The starting design was a 68-residue minibinder with three helices, modelled against a bacterial NusG-like N-terminal domain-containing protein.

Target sequence: MSTSAQFALSAQPDWFALRVKPHAERSLFAALRSNGVDAMLPLYPDRRQWSDRLKTLDRPLFPGYLFCRLLPSTPLKLVTLPGAIGFVHFGAGPAPIPDPEIQALLQILDSGRRLRPLALIREGQLVRVVSGPLAGLTGPVLRIKDGHCLVVSVEILQRSVAVTLDGDSVMPCA

Starting design: GDDEEFDLFDINDEIRDLAPDFDDDEFFYFHNQVMEYMIRNNGSDARITRRELKDLYREFKREMREQQ

In silico complex, binder last:
């Protein structure tokens, strides 16, 4: 029992990025969830004036991408779902996203803070957040009108996300 | 006025006002160019003036026309 469990325990599930046809992010996400796949579609509210009313639309933080948590043995038939293009590769196969990047994304999505998509950036003072719902995260800090935001990146996608700090304490990274 | 500044969190509305006819792909591509400009020109102080945004928009439109 424990020898067999050792092989199963060493086969950890990983997160992968799945490329999605334009405008098919929501429908593919629903299809993945309906098939029992642990998937994430990061969204942010984008306020838009429409005629004589203000309208809020949820837009993808990473347009053209979804994230899926897969075991190494998971069938790759997921790319046959409508709207799926294929997994992001690095080298010989689908590239797993480093766990710290995924955990940072999950934390910022659960934080209640304002989010904005960015191109990949590395500029800005590298800090560690020490208070609030973002505590423990590290990344560059950018100045905005109402304070500062932390930058969180997914390197294989060459994309970043800004998240507001709302007065949270930070320390420079040593 | 043209000297009004925008940051990462209020620029979307200004882009929408400037370019109401952009589809989602045009908006995404231009938005990325604006973000890149803000960060490269101001470092950690990610700001852009309306004048600068208008200049970027005119250049973007010229590039689109040249690709026809």
């Amino acid at each position: 029992m424990s020898t067999s469990a050792q092989f199963a325990l060493s086969a950890q599930p990983d997160w992968f990025a799945l490329r999605v046809k334009p405008h098919a992010e929501r429908s593919l996400f629903a299809a993945l969830r309906s098939n029992g796949v642990d998937a994430m579609l990061p969204l942010y509210p984008d306020r838009r004036q429409w005629s004589d009313r203000l309208k809020t639309l949820d837009r993808p933080l990473f347009p053209g991408y979804l994230f899926c948590r897969l075991l190494p043995s998971t069938p790759l038939k997921l790319v046959t779902l409508p709207g799926a293009i294929g997994f992001v590769h690095f080298g010989a196969g689908p590239a797993p996203i480093p766990d710290p990047e995924i955990q940072a994304l999950l934390q910022i999505l659960d934080s209640g803070r304002r989010l904005r998509p960015l191109a990949l950036i590395r500029e800005g003072q590298l800090v560690r957040v020490v208070s609030g719902p973002l505590a423990g995260l590290t990344g560059p800090v950018l100045r905005i009108k109402d304070g500062h935001c932390l930058v969180v990146s997914v390197e294989i996608l060459q994309r970043s996300v800004a998240v507001t700090l709302d007065g949270d304490s930070v320390m420079p990274c040593a | 006025g043209d000297d009004e500044e925008f940051d990462l969190f209020d620029i979307n509305d200004e882009i929408r006002d400037l370019a109401p006819d952009f589809d989602d792909d045009e908006f995404f591509y231009f938005h990325n160019q604006v973000m890149e400009y803000m960060i490269r020109n101001n470092g950690s102080d990610a700001r852009i003036t309306r004048r600068e945004l208008k200049d970027l928009y005119r250049e973007f439109k010229r590039e689109m026309r040249e690709q026809q």

The binder sat against a largely stranded surface. In its first loop, F9 nestled among target R114, L115, R116, I144, C149, A162 and T164, while E5, D7 and D10 gathered around target K145. Along its second helix, F28, M35 and I39 lay against target P63, L118 and I121 respectively. The following loop made backbone hydrogen bonds with target R143.

All structures and effects here were computed, not measured, and reflect how a prediction rated the interface. Each mutant was built from the running best and compared with it.

The first mutant carried D45P and ranked worse, so the starting design stayed. Binder D45 had only grazed target R143, and the mutant had no reliable placement. Proline restricts the backbone, which may have disturbed the loop's neighboring hydrogen bonds to that arginine.

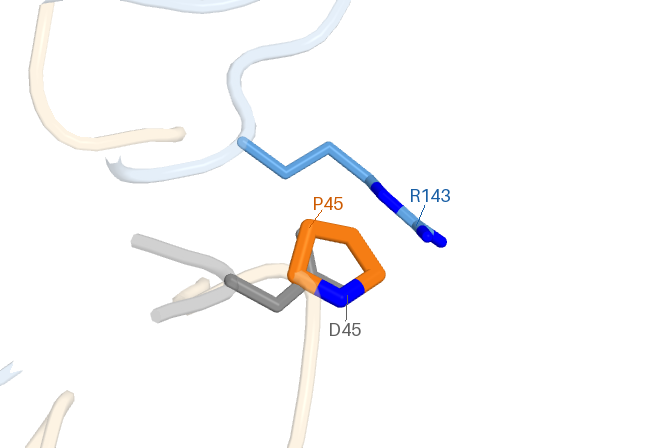
D45P beside target R143, with the old side chain in gray, the new one in orange and the target in blue. Throughout, dashed lines are the polar contacts of just the one model drawn; only those that persist from model to model count as bonds in the text.

With L8W and D13E together, the modelled interaction got stronger, and this mutant became the running best. Binder L8 had touched target L118, whereas the larger tryptophan spread over target I121, L142 and I144. E13 remained near the like-charged target D46 but formed a salt bridge with target R116. Binder N12 also gained a hydrogen bond to the target P117 backbone, while F9 lost its backbone bond to target R116. Either swap could have supplied the gain.

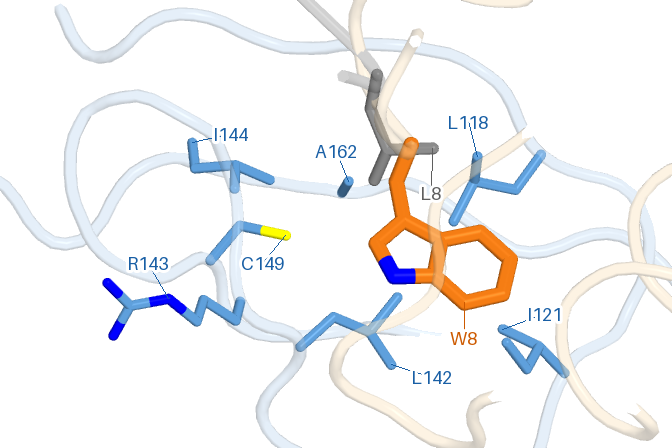
L8W among target L118, I121, L142 and I144.

Combining F9D, E13K and D45E gave a mutant that ranked far worse and was dropped. It could not be placed confidently. The swaps put a charge where binder F9 had filled a largely nonpolar pocket, reversed the charge paired with target R116, and lengthened D45, by then a salt-bridge partner of target R143. Their shares of the damage could not be separated.

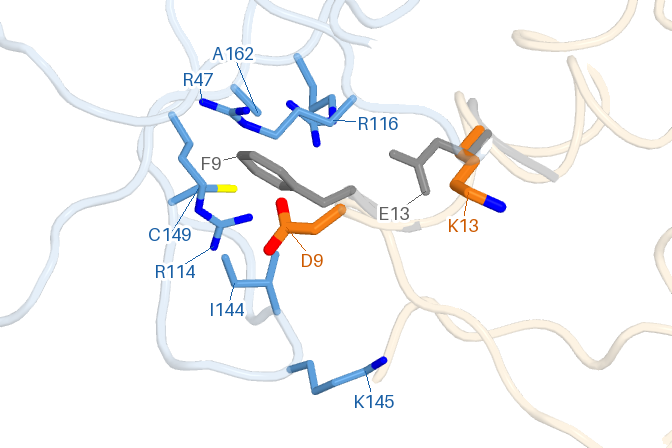
F9D and E13K laid onto the earlier pose, near target R114, R116, I144 and C149.

D10Y with M35Q made the modelled interaction much weaker, leaving the running best unchanged. Binder D10 had formed a salt bridge with target K145, and M35 had rested on target L118, A119 and I121. Tyrosine lacks the charge and glutamine is more polar than methionine, so both were plausible culprits, though no dependable pose emerged.

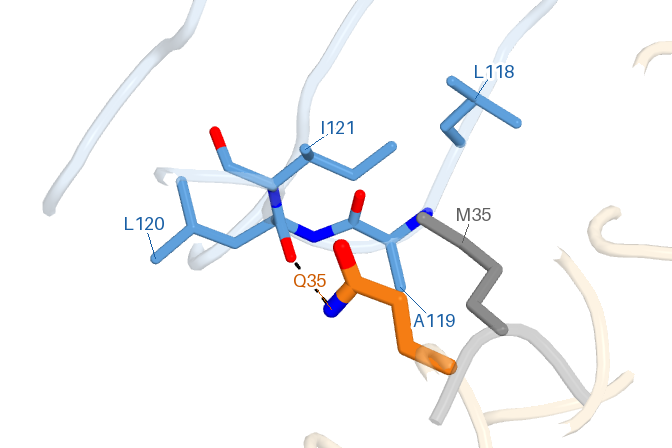
M35Q beside target L118, A119, L120 and I121.

The pair M35L and D45E ranked worse and was set aside, its pose uncertain. Leucine preserved the hydrophobic character at target L118 and I121, and glutamate preserved the charge facing target R143. Shape or reach therefore seemed to matter at one or both positions.

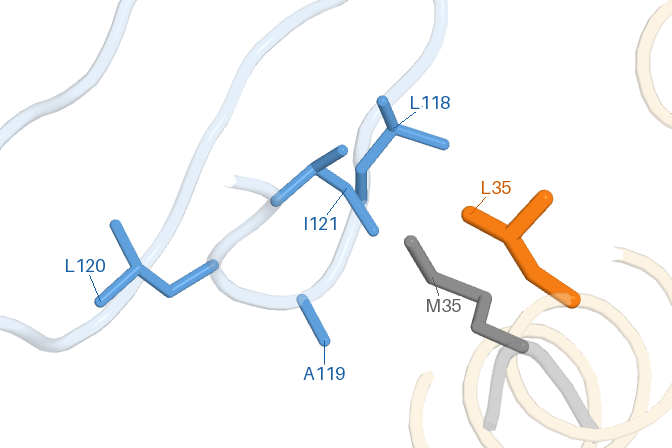
M35L next to target L118, A119 and I121.

When I39H accompanied D45E, the mutant ranked far worse and was discarded. Binder I39 had leaned on target I121 and E123, and a polar ring may have been a poor substitute against the isoleucine. With no trustworthy pose and D45E also present, that remained a guess.

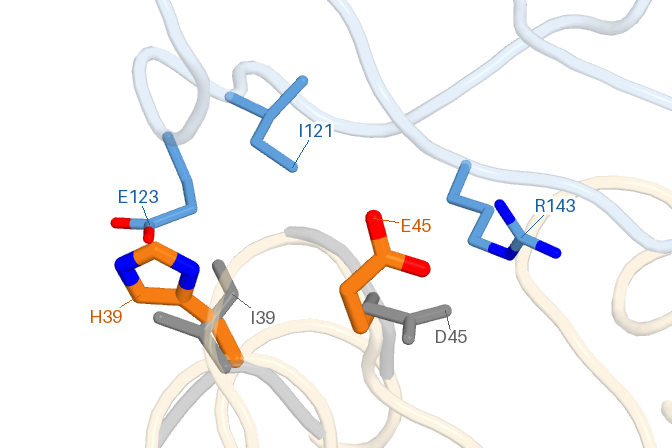
I39H and D45E laid onto the earlier pose, with target I121, E123 and R143.

The next mutant joined F9Y, S44Q and D45W. The modelled interaction got much weaker, and none was kept. The swaps added a hydroxyl in the binder F9 pocket, enlarged the residue whose backbone bonded to target R143, and removed the salt bridge to that arginine. The prediction settled on no clear arrangement to distinguish these effects.

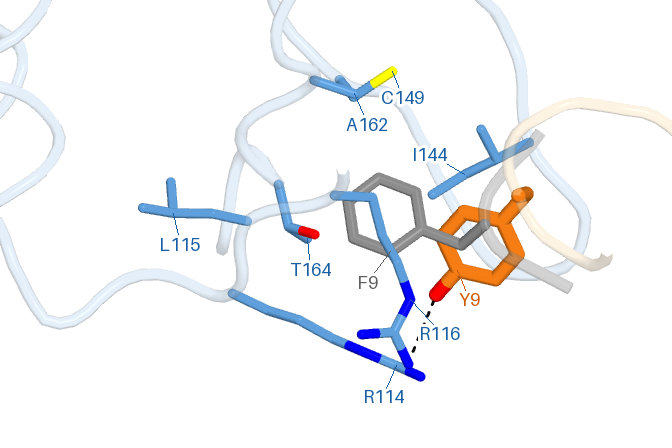
F9Y among target R114, L115, R116, I144, C149, A162 and T164.

D7W, M35P and D45Y together ranked far worse and were abandoned, again without a reliable pose. Binder D7 had touched target I144 and bonded to the target K145 backbone, and D45 had paired with target R143. Proline at 35 was an obvious suspect because it interrupts helical hydrogen bonding, but it was not tested alone.

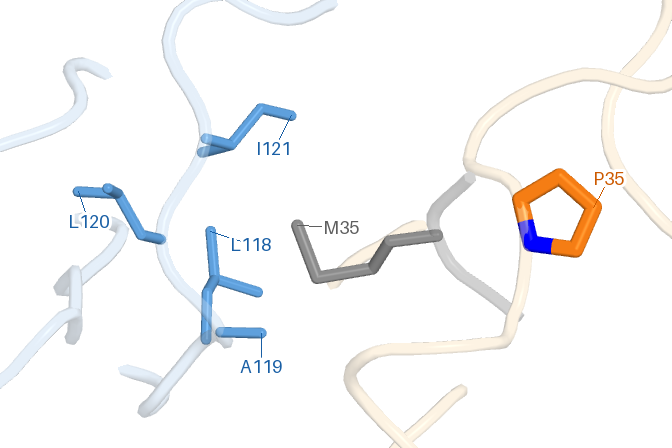
M35P laid onto the earlier pose, beside target L118, A119 and I121.

E13F on its own made the modelled interaction much weaker, so glutamate stayed. Phenylalanine removed the like-charge pairing with target D46, but also the salt bridge to target R116. Although the mutant's placement was uncertain, a bulky nonpolar ring probably suited these charged surroundings badly.

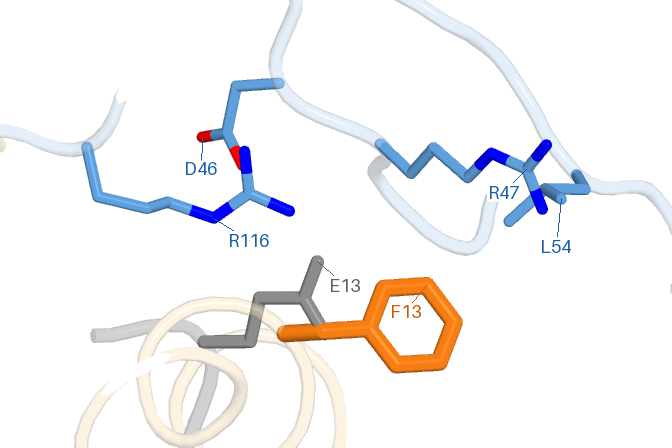
E13F near target D46, R47, L54 and R116.

The single swap Y57L ranked better and entered the running best. Position 57, in the binder's third helix, made no lasting target contact with either side chain, and binder F28 even lost its contacts with target P63 and L118. The contacts did not explain the gain, which might have arisen within the binder's own fold.

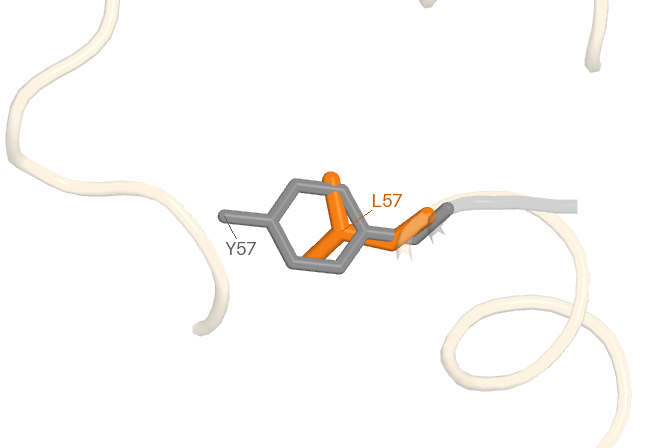
Y57L, with no target residue close enough to be drawn.

With E5D, H31Q and D45Y, the modelled interaction got stronger, and all three were carried forward. Binder D5 kept the backbone hydrogen bond to target K145 and added a salt bridge. Q31 still touched target L118, as histidine had, but also bonded to the backbone at target P117 and A119, a role well suited to an amide that can both donate and accept hydrogen bonds.

Binder Y45 gave up the salt bridge to target R143 while still lying against it. No swap could take sole credit, but D45Y had also appeared beside D7W and M35P, showing how little a combined result says about each member.

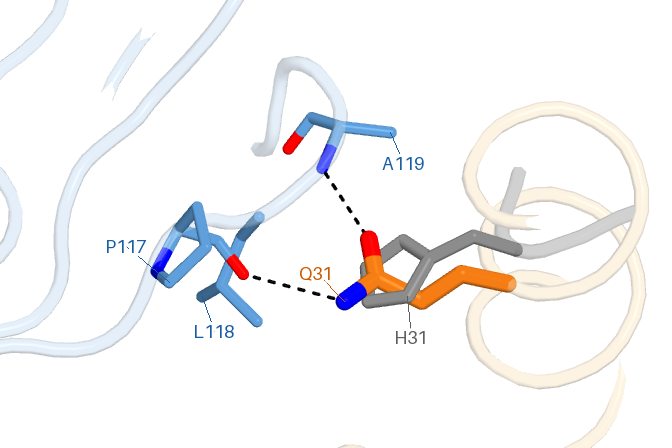
H31Q alongside target P117, L118 and A119.

A mutant bearing D24I and N32R ranked better and became the running best. Isoleucine offered a nonpolar surface to target P63, where aspartate had placed a charge. Arginine kept the contact with target A119 and reached the target L120 backbone with a hydrogen bond. Both looked useful, though neither was isolated. Elsewhere, binder W8 gained a bond to the target R143 backbone, and E13 lost its salt bridge.

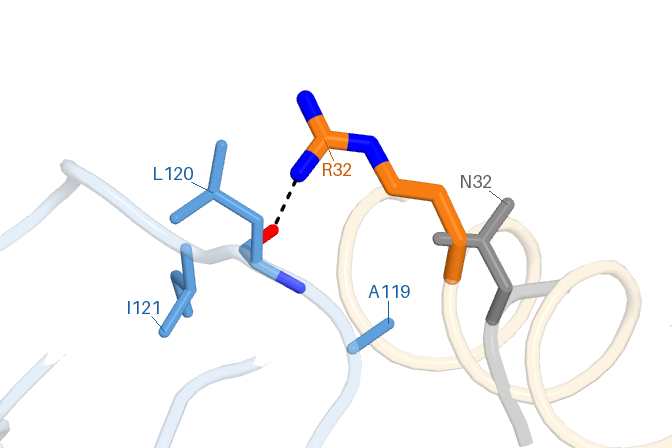
N32R beside target A119, L120 and I121.

The trio E13V, M35Q and I39V ranked far worse and was not kept. Binder V13 merely brushed target R48, Q35 retained target A119 and I121 but lost L118, and the shorter V39 lost target I121 and hardly reached E123. Binder D5 also let go of target K145. Thinner hydrophobic packing along the second helix was a likely contributor.

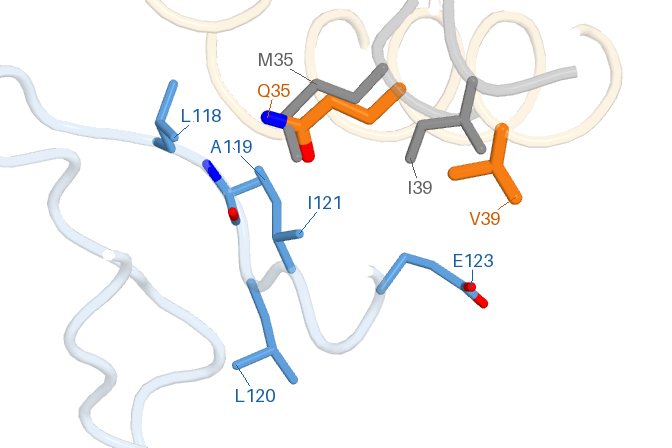
M35Q and I39V facing target L118, A119, I121 and E123.

Under I24L and R32M, the modelled interaction got much weaker, and the running best stood. Leucine changed the branching of the side chain on target P63, while methionine could not reproduce arginine's hydrogen bond to target L120. The lost bond was a plausible cause, but the pose was too uncertain to tell.

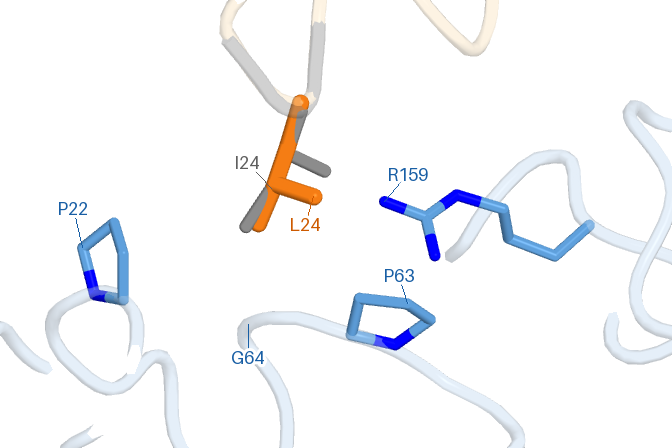
I24L laid onto the earlier pose, near target P22, P63, G64 and R159.

W8L and E13D, which restored both starting residues, ranked better and were adopted. Binder L8 touched only target L142, giving up tryptophan's contacts with target I121, I144 and the R143 backbone. D13 stayed near target D46, and binder D5 lost its salt bridge. These contacts did not account for the improvement. The value of the earlier pair apparently depended on the rest of the binder, which had since changed.

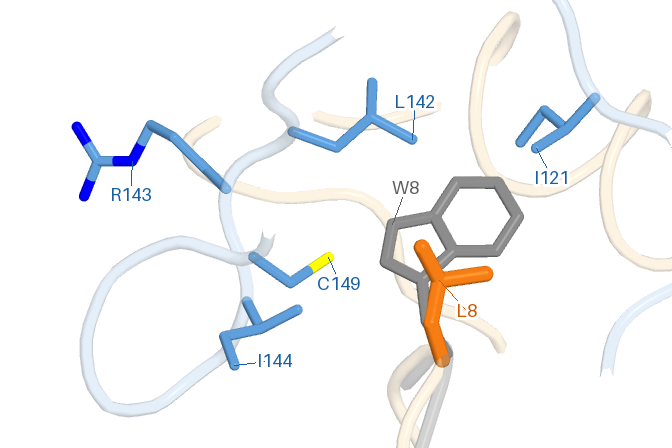
W8L among target I121, L142, R143, I144 and C149.

F9Y, this time alone, ranked far worse, so phenylalanine remained. Binder F9 had been enclosed by target residues including L115, I144, C149, A162 and V163, with its backbone again bonded to target R116. One added hydroxyl left no credible pose, suggesting a pocket too snug or too nonpolar to accept it.

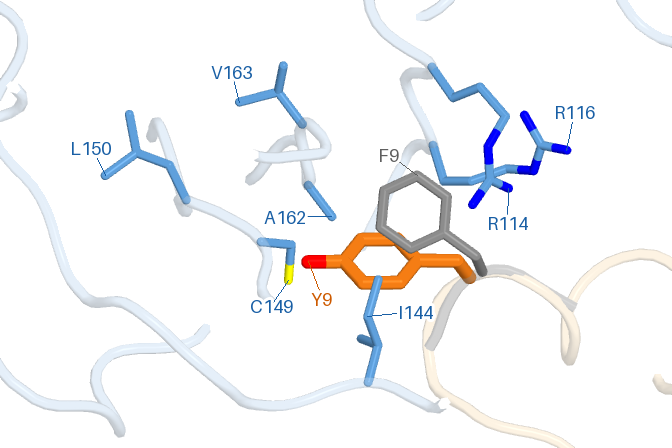
F9Y laid onto the earlier pose, among target R116, I144, C149, A162 and V163.

R47Y left the modelled interaction about the same and was not adopted. Neither side chain at binder position 47 held a steady target contact. Other contacts shuffled: binder D5 gained a salt bridge to target K145 as D10 lost one, and L8 moved from target L142 to L118, with no clear net benefit.

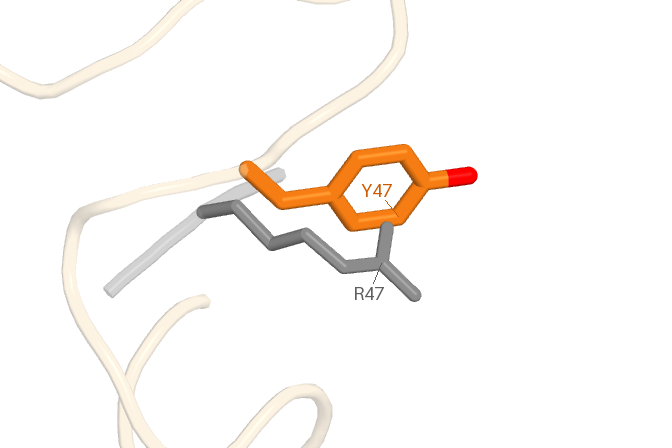
R47Y, with no target residue near enough to appear.

F28L paired with Y45E ranked far worse and was rejected. Binder F28 had spanned target P63, P117, L118, A119 and R159, of which leucine retained only R159. E45 made a salt bridge with target R143 but lacked tyrosine's contacts with target I144 and K145, and binder S44 lost its backbone bond. The new charge pair apparently could not offset the loss of two broad aromatic surfaces.

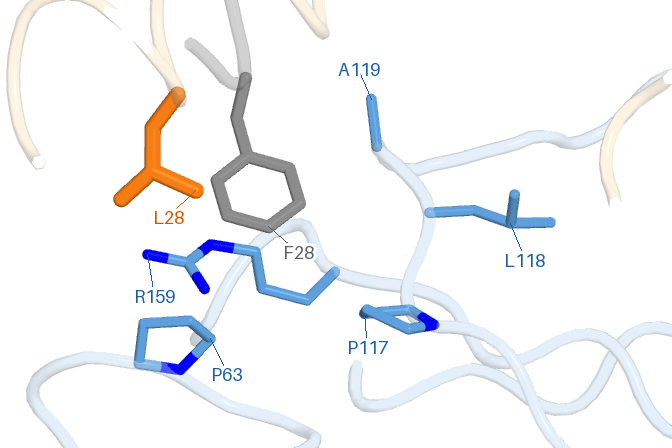
F28L facing target P63, P117, L118, A119 and R159.

The best design overall was the one produced by W8L and E13D. It ranked far better than the start, had a confidently predicted interface, and differed by E5D, D24I, H31Q, N32R, D45Y and Y57L.

Final design: GDDEDFDLFDINDEIRDLAPDFDIDEFFYFQRQVMEYMIRNNGSYARITRRELKDLLREFKREMREQQ

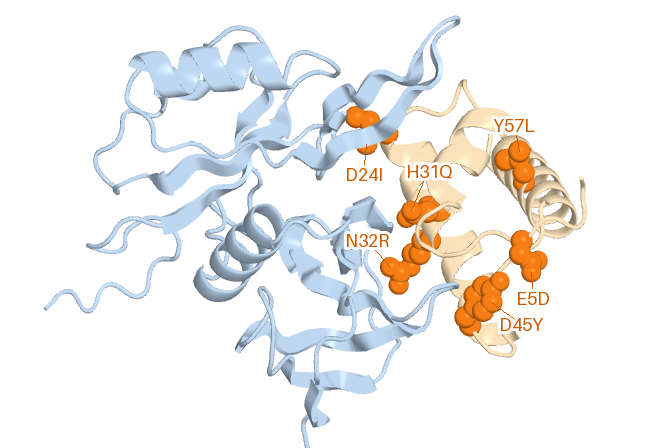
The final complex, with the target in pale blue, the binder in pale orange and side chains that differ from the start as orange spheres.

For this target, the predictions favored phenylalanine at binder position 9, in the pocket around target I144, C149 and A162. They also favored a hydrophobic face on the second helix, with I24 and F28 on target P63 and M35 and I39 along target L118 to I121. Beside it, Q31 and R32 supplied hydrogen bonds to the backbone of target P117, A119 and L120. Binder D5, D7 and D10 formed an acidic cluster around target K145, while S44 bonded to the target R143 backbone and Y45 lay across R143 to K145. Position 13 fared best with an acid, and position 57, away from the interface, with leucine rather than tyrosine.

The clearest things to avoid were tyrosine at binder position 9, phenylalanine at 13 and proline at 45. On the weaker evidence of combined swaps, the predictions also disfavored replacing M35, shrinking F28 or I39, removing R32's hydrogen-bonding group, and putting glutamate at 45.